The target was a bacterial protein containing a GIY-YIG domain. Its binding site was a highly charged surface of helices and neighbouring loops.

Target sequence: MAFDIDFGERGLIKEHIWKFLLFPEHWNNPANGIPHNLTWNEVPFNNAQINNVPADKKGIYCFVVKPDFNKLFETRYLFYIGQTTRSFRVRYKEYLDDQEGKGKPRPKVFTMLKLWKDCLHFYYADLVDDNHIEECEVKLLNTFVPKVNTDIPIAKIKPELKNIYE

Starting binder: LSEEIKKMYEAIEEAKKNKGAREYMNFLDEEFDIFREEYDYEDEEQRALYDYFREQLAYAEEKVREEREEEDGLLSQ

Predicted starting complex, target first:
Amino acid sequence: MAFDIDFGERGLIKEHIWKFLLFPEHWNNPANGIPHNLTWNEVPFNNAQINNVPADKKGIYCFVVKPDFNKLFETRYLFYIGQTTRSFRVRYKEYLDDQEGKGKPRPKVFTMLKLWKDCLHFYYADLVDDNHIEECEVKLLNTFVPKVNTDIPIAKIKPELKNIYE
Amino acid sequence: LSEEIKKMYEAIEEAKKNKGAREYMNFLDEEFDIFREEYDYEDEEQRALYDYFREQLAYAEEKVREEREEEDGLLSQ
């Protein structure tokens, strides 16, 4: 059976229309409680990069789409925020499997992994304490409100923010 | 089921019964990483075991979180 993204030009265009909360004043508000000392690292998201992702670190990660069009259009689109208390490398490998259709990937995450695979990047910031990881994830989710996360019923996003992209 | 896969299911169930939530999660992480390295996704038995690992890891993660929240609630009193 063909996927919906394979039907007609109109369906493909609609899936590439994406919404973001572009609100720098809100992002920078200290009341959001995001730690100032998070150290962000970045790798491209593909099989060749697995060994560059730490096997012994845990914390917060993000999927970021970084298109590059001959320097005319260079930006970072924050698509997804997640966390792991296991290991970044283990979680990264699981997403690679999901991208290939192995196992049972979540539909909205699978769409993200497939549509932008050529410019998808994995950002991560290691944290030691599991409670701090969980708290930080909640704070980041409610500061940036990525659209993919709002489509996940169990995401820890405030009720007033869950439907902002509808 | 192949004998190797049957032994893995048995080891997972033994670990689930006998280990605390974090030890079970660590056991699953370690064994899954080994299994994932060479598994054949087109083999139905191996695919089922792959899915079972992912399922059990999600279960173990939730149990670790639940235990942590219980401890924090007691300490907050």

The site ran from target D130, N131 and E134, past R86, along a helix bearing K93, E94, D97 and D98, to the loop around K102. The binder faced it mainly with its second and third helices. All structures and binding outcomes here came from computation rather than experiment. Each step mutated the baseline, the best design so far.

## Step 1: Positions 22 and 61

The binder was changed from R to L at position 22 and E to D at 61. R22, in the second helix, had formed a salt bridge with target D130; E61, in the third, had packed against target R86. What followed for predicted binding was severe impairment. No reliable complex emerged. Lost charge pairing or the shorter acid could have been responsible.

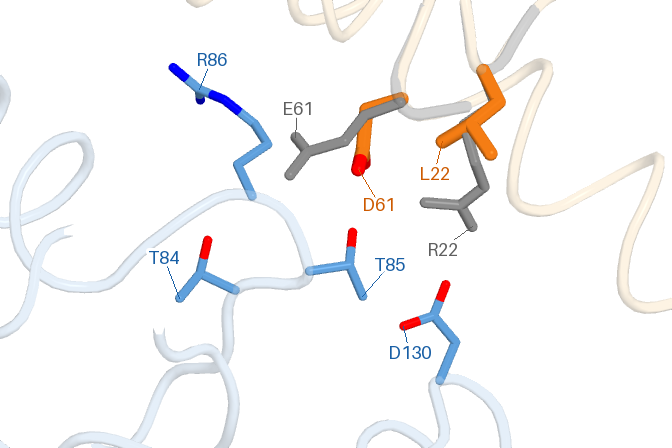
R to L at 22 and E to D at 61, overlaid on the earlier pose near target R86 and D130, with old side chains gray, new ones orange and target residues blue. Throughout, dashed lines are the polar contacts of just the one model drawn; the text counts only contacts that most of the models share.

## Step 2: Positions 29 and 36

The mutations were D to W at position 29 and R to N at 36, both in the second helix. D29 had paired with target R86, while R36 had bonded to the backbone of target K93 and bridged to D97. On this prediction, binding would be far weaker. The placement became uncertain, plausibly because neutral residues could preserve neither salt bridge.

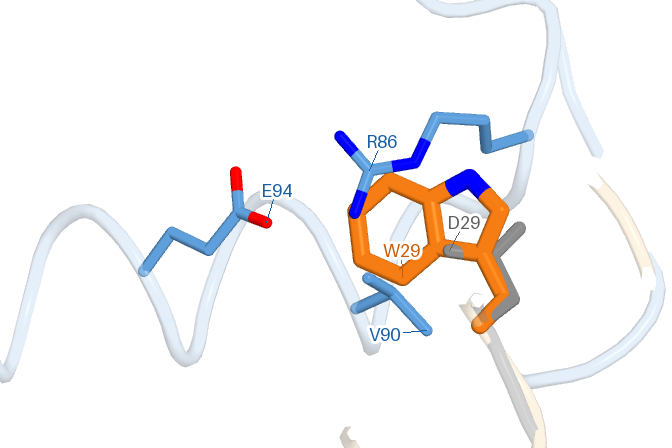
D to W at 29, overlaid on the earlier pose near target R86 and E94.

## Step 3: Positions 36 and 69

R to K at position 36 replaced the partner of target D97, and E to Y at 69 removed a third-helix acid near target E134. Against the baseline, the variant ranked far lower for predicted binding. It had no dependable pose. Lysine kept the charge but lacked arginine's branched hydrogen-bonding tip, although the bulky tyrosine might also have interfered.

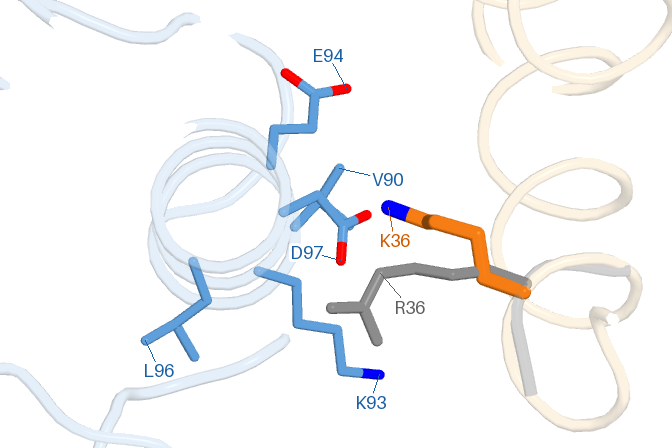
R to K at 36, overlaid on the earlier pose near target K93 and D97.

## Step 4: Positions 22 and 36

The binder received R to K at position 22 and R to F at 36, replacing the arginines paired with target D130 and D97, respectively. The modelled consequence was a large loss of binding. No convincing arrangement was found. Phenylalanine offered an acid no polar partner, but its effect could not be separated from the lysine's.

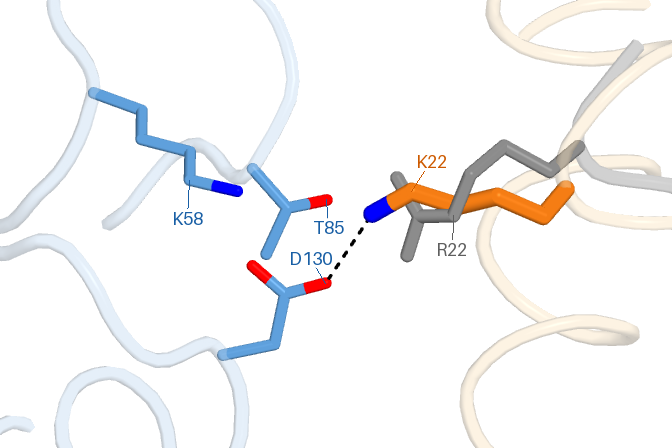
R to K at 22, with target K58, T85 and D130.

## Step 5: Positions 36 and 50

R to S at position 36 accompanied Y to D at 50, in the third helix. Both old residues had engaged target D97, with Y50 packing and hydrogen bonding there. The pair was predicted to weaken binding greatly. The complex was poorly defined, perhaps because D97 lost two partners and faced a new negative charge.

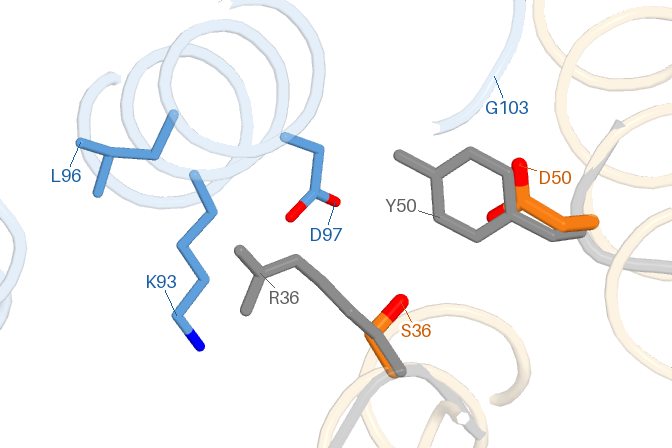
R to S at 36 and Y to D at 50, overlaid on the earlier pose near target K93 and D97.

## Step 6: Positions 36 and 72

R to D at position 36 reversed the charge opposite target D97. D to N at 72 neutralized a third-helix residue that had hydrogen bonded to target N131. The variant fell far below the baseline in computed binding. Its pose was unreliable; repulsion from D97 was one possible, unisolated cause.

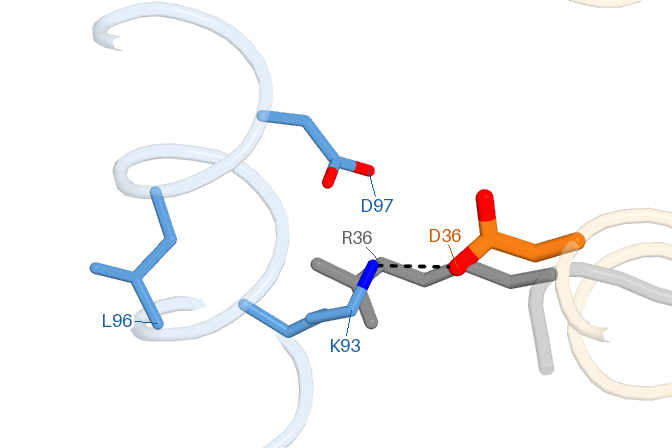
R to D at 36, with target K93, L96 and D97.

## Step 7: Position 36

A single mutation, R to P at position 36, replaced the contact with target K93 and D97. Predicted binding suffered severely. No trustworthy complex remained. Proline could not form the salt bridge and, lacking a backbone amide hydrogen, might also have disturbed the helix.

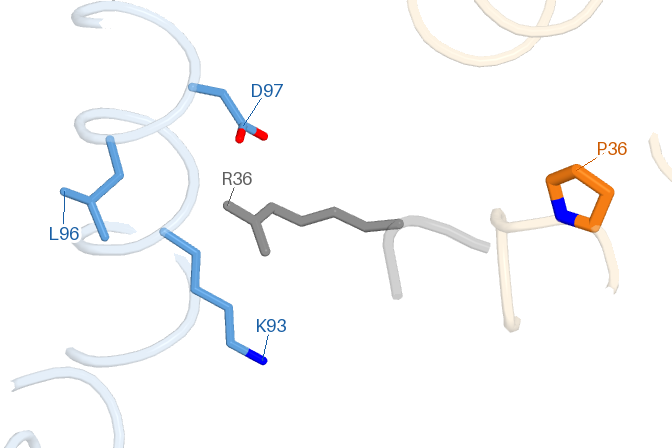
R to P at 36, overlaid on the earlier pose near target K93 and D97.

## Step 8: Positions 25 and 72

M to L at position 25 altered a second-helix residue packed against target R86, while D to N at 72 altered the partner of target N131. On this prediction, binding would be stronger, and the variant became the baseline.

Both contacts survived. Binder Y50 gained packing against target K102, binder L57 loosened from target R86, and binder R22 no longer lay near the like-charged target K58. Leucine may have suited the hydrocarbon stem of R86, or asparagine the acidic surroundings of N131; neither was isolated.

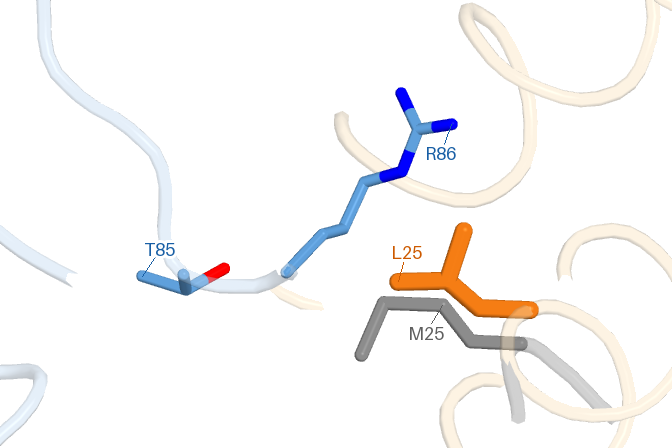
M to L at 25, with target T85 and R86.

## Step 9: Position 57

L to V at position 57 shortened a third-helix residue that had only grazed target R86 and E94. The variant ranked higher for predicted binding and was carried forward.

Valine remained equally peripheral. Elsewhere, binder R22 gained a hydrogen bond to the backbone of target T85 and binder R36 packed against target D97, while binder E37 lost its bridge to target K93. The smaller side chain may have let the helices settle differently.

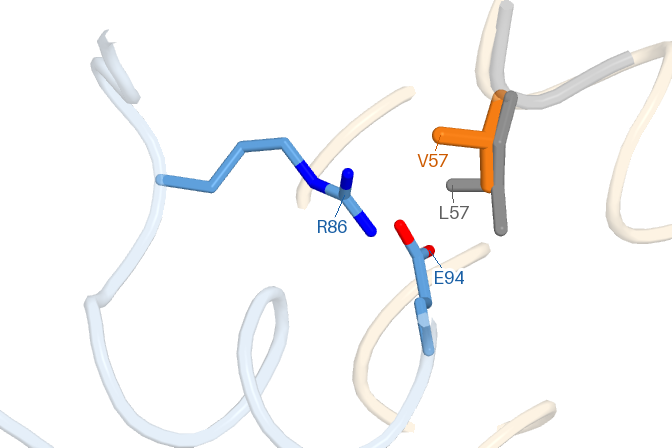
L to V at 57, with target R86 and E94.

## Step 10: Position 27

The binder was changed from F to W at position 27, a second-helix site without steady target contact. There was essentially no net effect on predicted binding, so the baseline stayed. Tryptophan also made no lasting contact, which probably explained the tolerance, although a few interactions elsewhere lapsed.

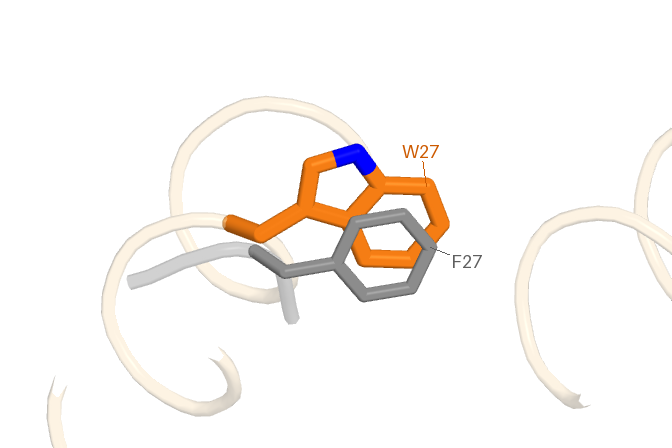
F to W at 27, with no target residue close enough to be drawn.

## Step 11: Position 25

L to A at position 25 trimmed the side chain lying against target R86. This was predicted to make binding much weaker. Alanine lost that contact, and packing of binder R36 on target D97 and binder Y50 on target K102 also disappeared. A larger hydrophobic residue here apparently helped seat the wider interface.

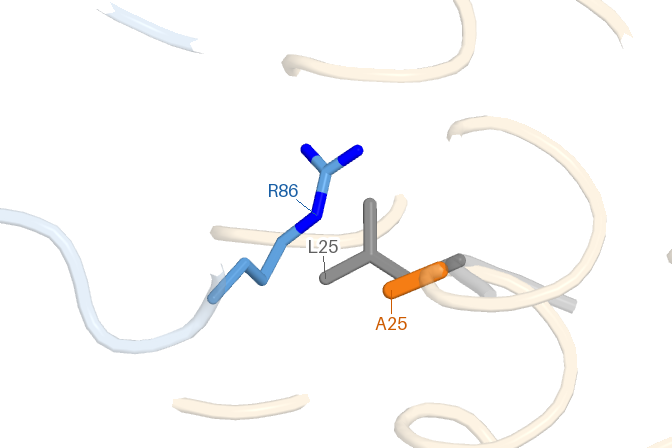
L to A at 25, with target R86.

## Step 12: Positions 23, 36 and 51

The mutations were E to A at position 23, R to S at 36 and D to V at 51. E23 had lacked steady target contact, R36 had engaged target K93 and D97, and D51 had brushed target G103 and K104. The variant ranked far lower for modelled binding. No credible pose emerged. R36 had held the most substantial contacts, though the causes remained entangled.

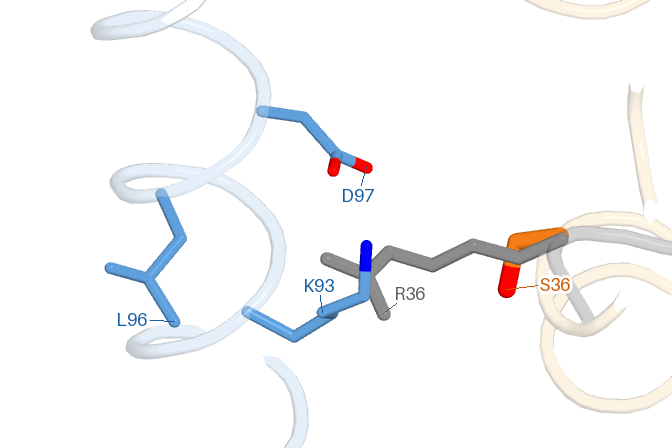
R to S at 36, with target K93, L96 and D97.

## Step 13: Positions 36, 74 and 75

R to S at position 36 again replaced the partner of target D97, now with L to R at 74 and L to G at 75. Neither leucine, at the third helix's end, had steadily touched the target. Severe impairment of binding was predicted. The placement was uncertain, possibly through loss of the salt bridge or fraying at the glycine.

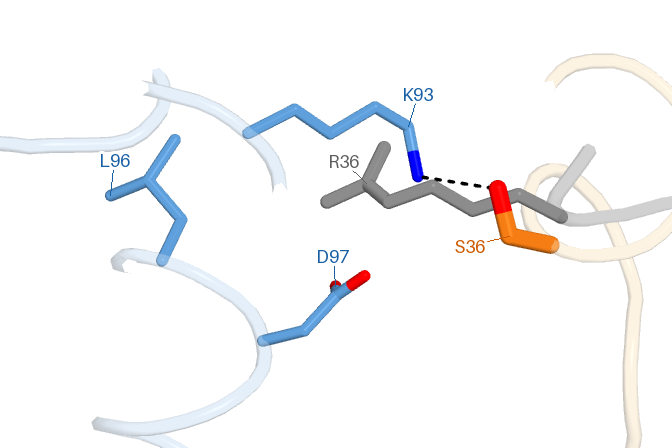
R to S at 36, shown beside target K93 and D97.

## Step 14: Positions 57 and 68

V to R at position 57 came with R to Y at 68, in the same helix. V57 had skimmed target R86 and E94; R68 had packed on target N131 and bridged to D130 and E134. Binding was expected to be far weaker. No reliable pose resulted. Tyrosine could not balance those acids, and the new arginine might have repelled R86.

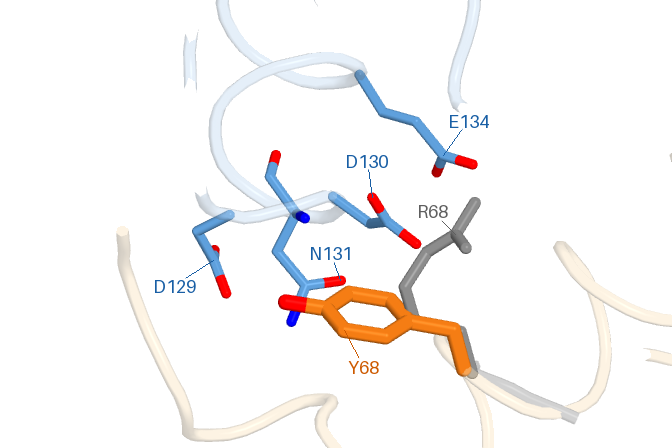
R to Y at 68, overlaid on the earlier pose near target D130, N131 and E134.

## Step 15: Positions 1, 65 and 69

This step combined L to M at position 1, R to K at 65 and E to H at 69. L1 had no steady target contact. R65, in the third helix, had paired with target E134 near K156, while E69 had placed a like charge beside E134. The variant ranked higher for predicted binding and became the baseline.

H69 now hydrogen bonded to and packed against target E134. K65 lost its hold on that acid but stayed near K156, binder R68 stopped packing on E134, and M1 remained uninvolved. Exchanging repulsion for a hydrogen bond was a plausible benefit, but no mutation was tested alone.

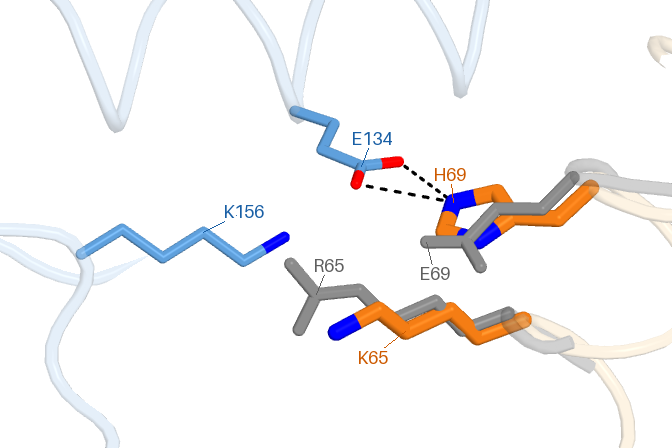
R to K at 65 and E to H at 69, with target E134 and K156.

## Step 16: Position 36

R to N at position 36, now alone, replaced the residue spanning the backbone of target K93 and the side chain of D97. What followed was a large drop in predicted binding. Asparagine hydrogen bonded to D97 but lost the salt bridge, packing and backbone bond. Polarity without reach and charge seemed insufficient.

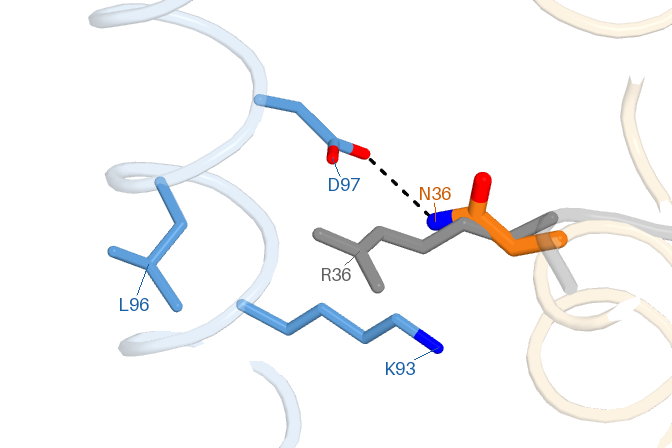
R to N at 36, with target K93, L96 and D97.

## Step 17: Positions 50 and 54

Y to H at position 50 accompanied R to K at 54, both in the third helix. Y50 had bonded to target D97 and packed on D97 and K102; R54 had packed on target E94 and paired with D98. On this prediction, binding would be weaker.

Histidine kept the packing but lost the hydrogen bond, and lysine kept D98 but left E94. Both touched target G103, and binder D51 paired with target K104, while binder R36 lost its backbone bond to target K93. The new loop contacts apparently did not repay the losses along the target helix.

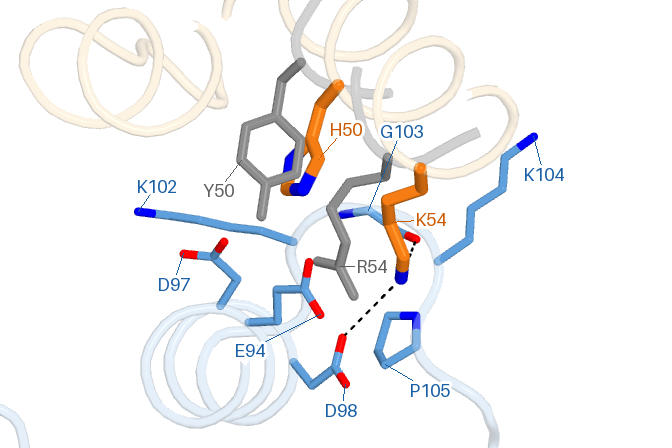
Y to H at 50 and R to K at 54, with target E94, D97, D98 and G103.

## Step 18: Position 36

R to S at position 36 was made alone, replacing the contacts with target K93 and D97. The variant ranked far below the baseline for computed binding. Serine scarcely reached K93 and lost D97, although binder D51 gained a bridge to target K104. This mutation by itself could therefore have accounted for the earlier declines that included it.

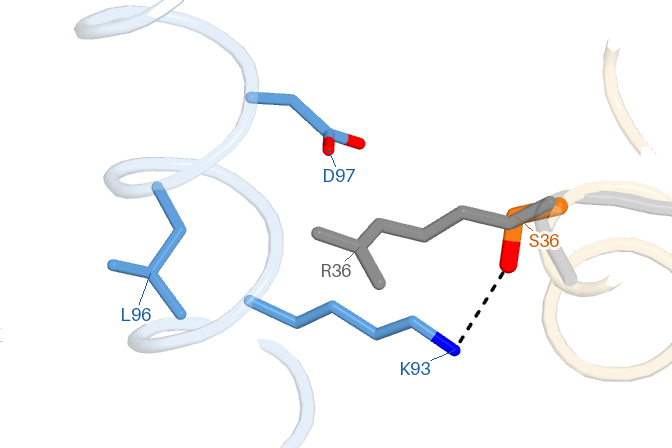
R to S at 36, near target K93, L96 and D97.

## The final design and the target's preferences

The best design came from step 15 and carried M1, L25, V57, K65, H69 and N72. Its predicted binding far exceeded that of the start, with a confidently modelled interface.

Final binder: MSEEIKKMYEAIEEAKKNKGAREYLNFLDEEFDIFREEYDYEDEEQRALYDYFREQVAYAEEKVKEERHEENGLLSQ

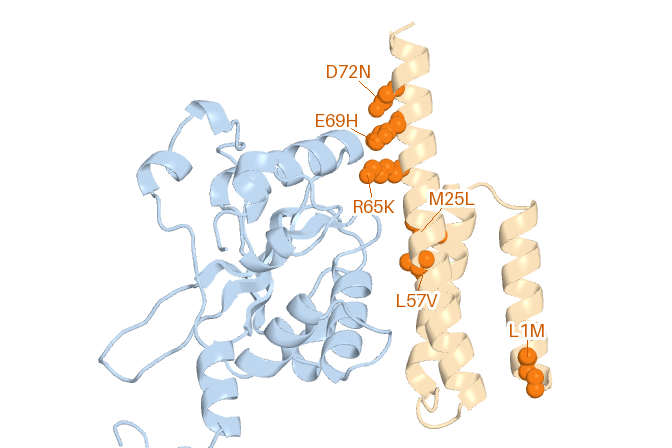
The final complex, with target pale blue, binder pale orange and side chains changed from the start as orange spheres.

The predictions most clearly favored arginine at binder position 36, long enough to pair with target D97 while bonding to the K93 backbone. They also favored a substantial hydrophobic residue at 25, such as leucine, against target R86, and valine over leucine at 57.

Other preferences rested on combined mutations or modelled contacts. Binder Y50 and R54 suited target E94, D97 and D98, while binder acids D29 and E61 complemented target R86, and D33 and E37 complemented K93. Around target D130, N131 and E134, the favored design placed arginines at 22 and 68 and neutral hydrogen-bonding residues at 69 and 72.

The predictions argued against replacing R36 or shrinking position 25 to alanine and, less firmly, against placing acids opposite the target's acids or trading contacts on its central helix for contacts on the adjoining loop.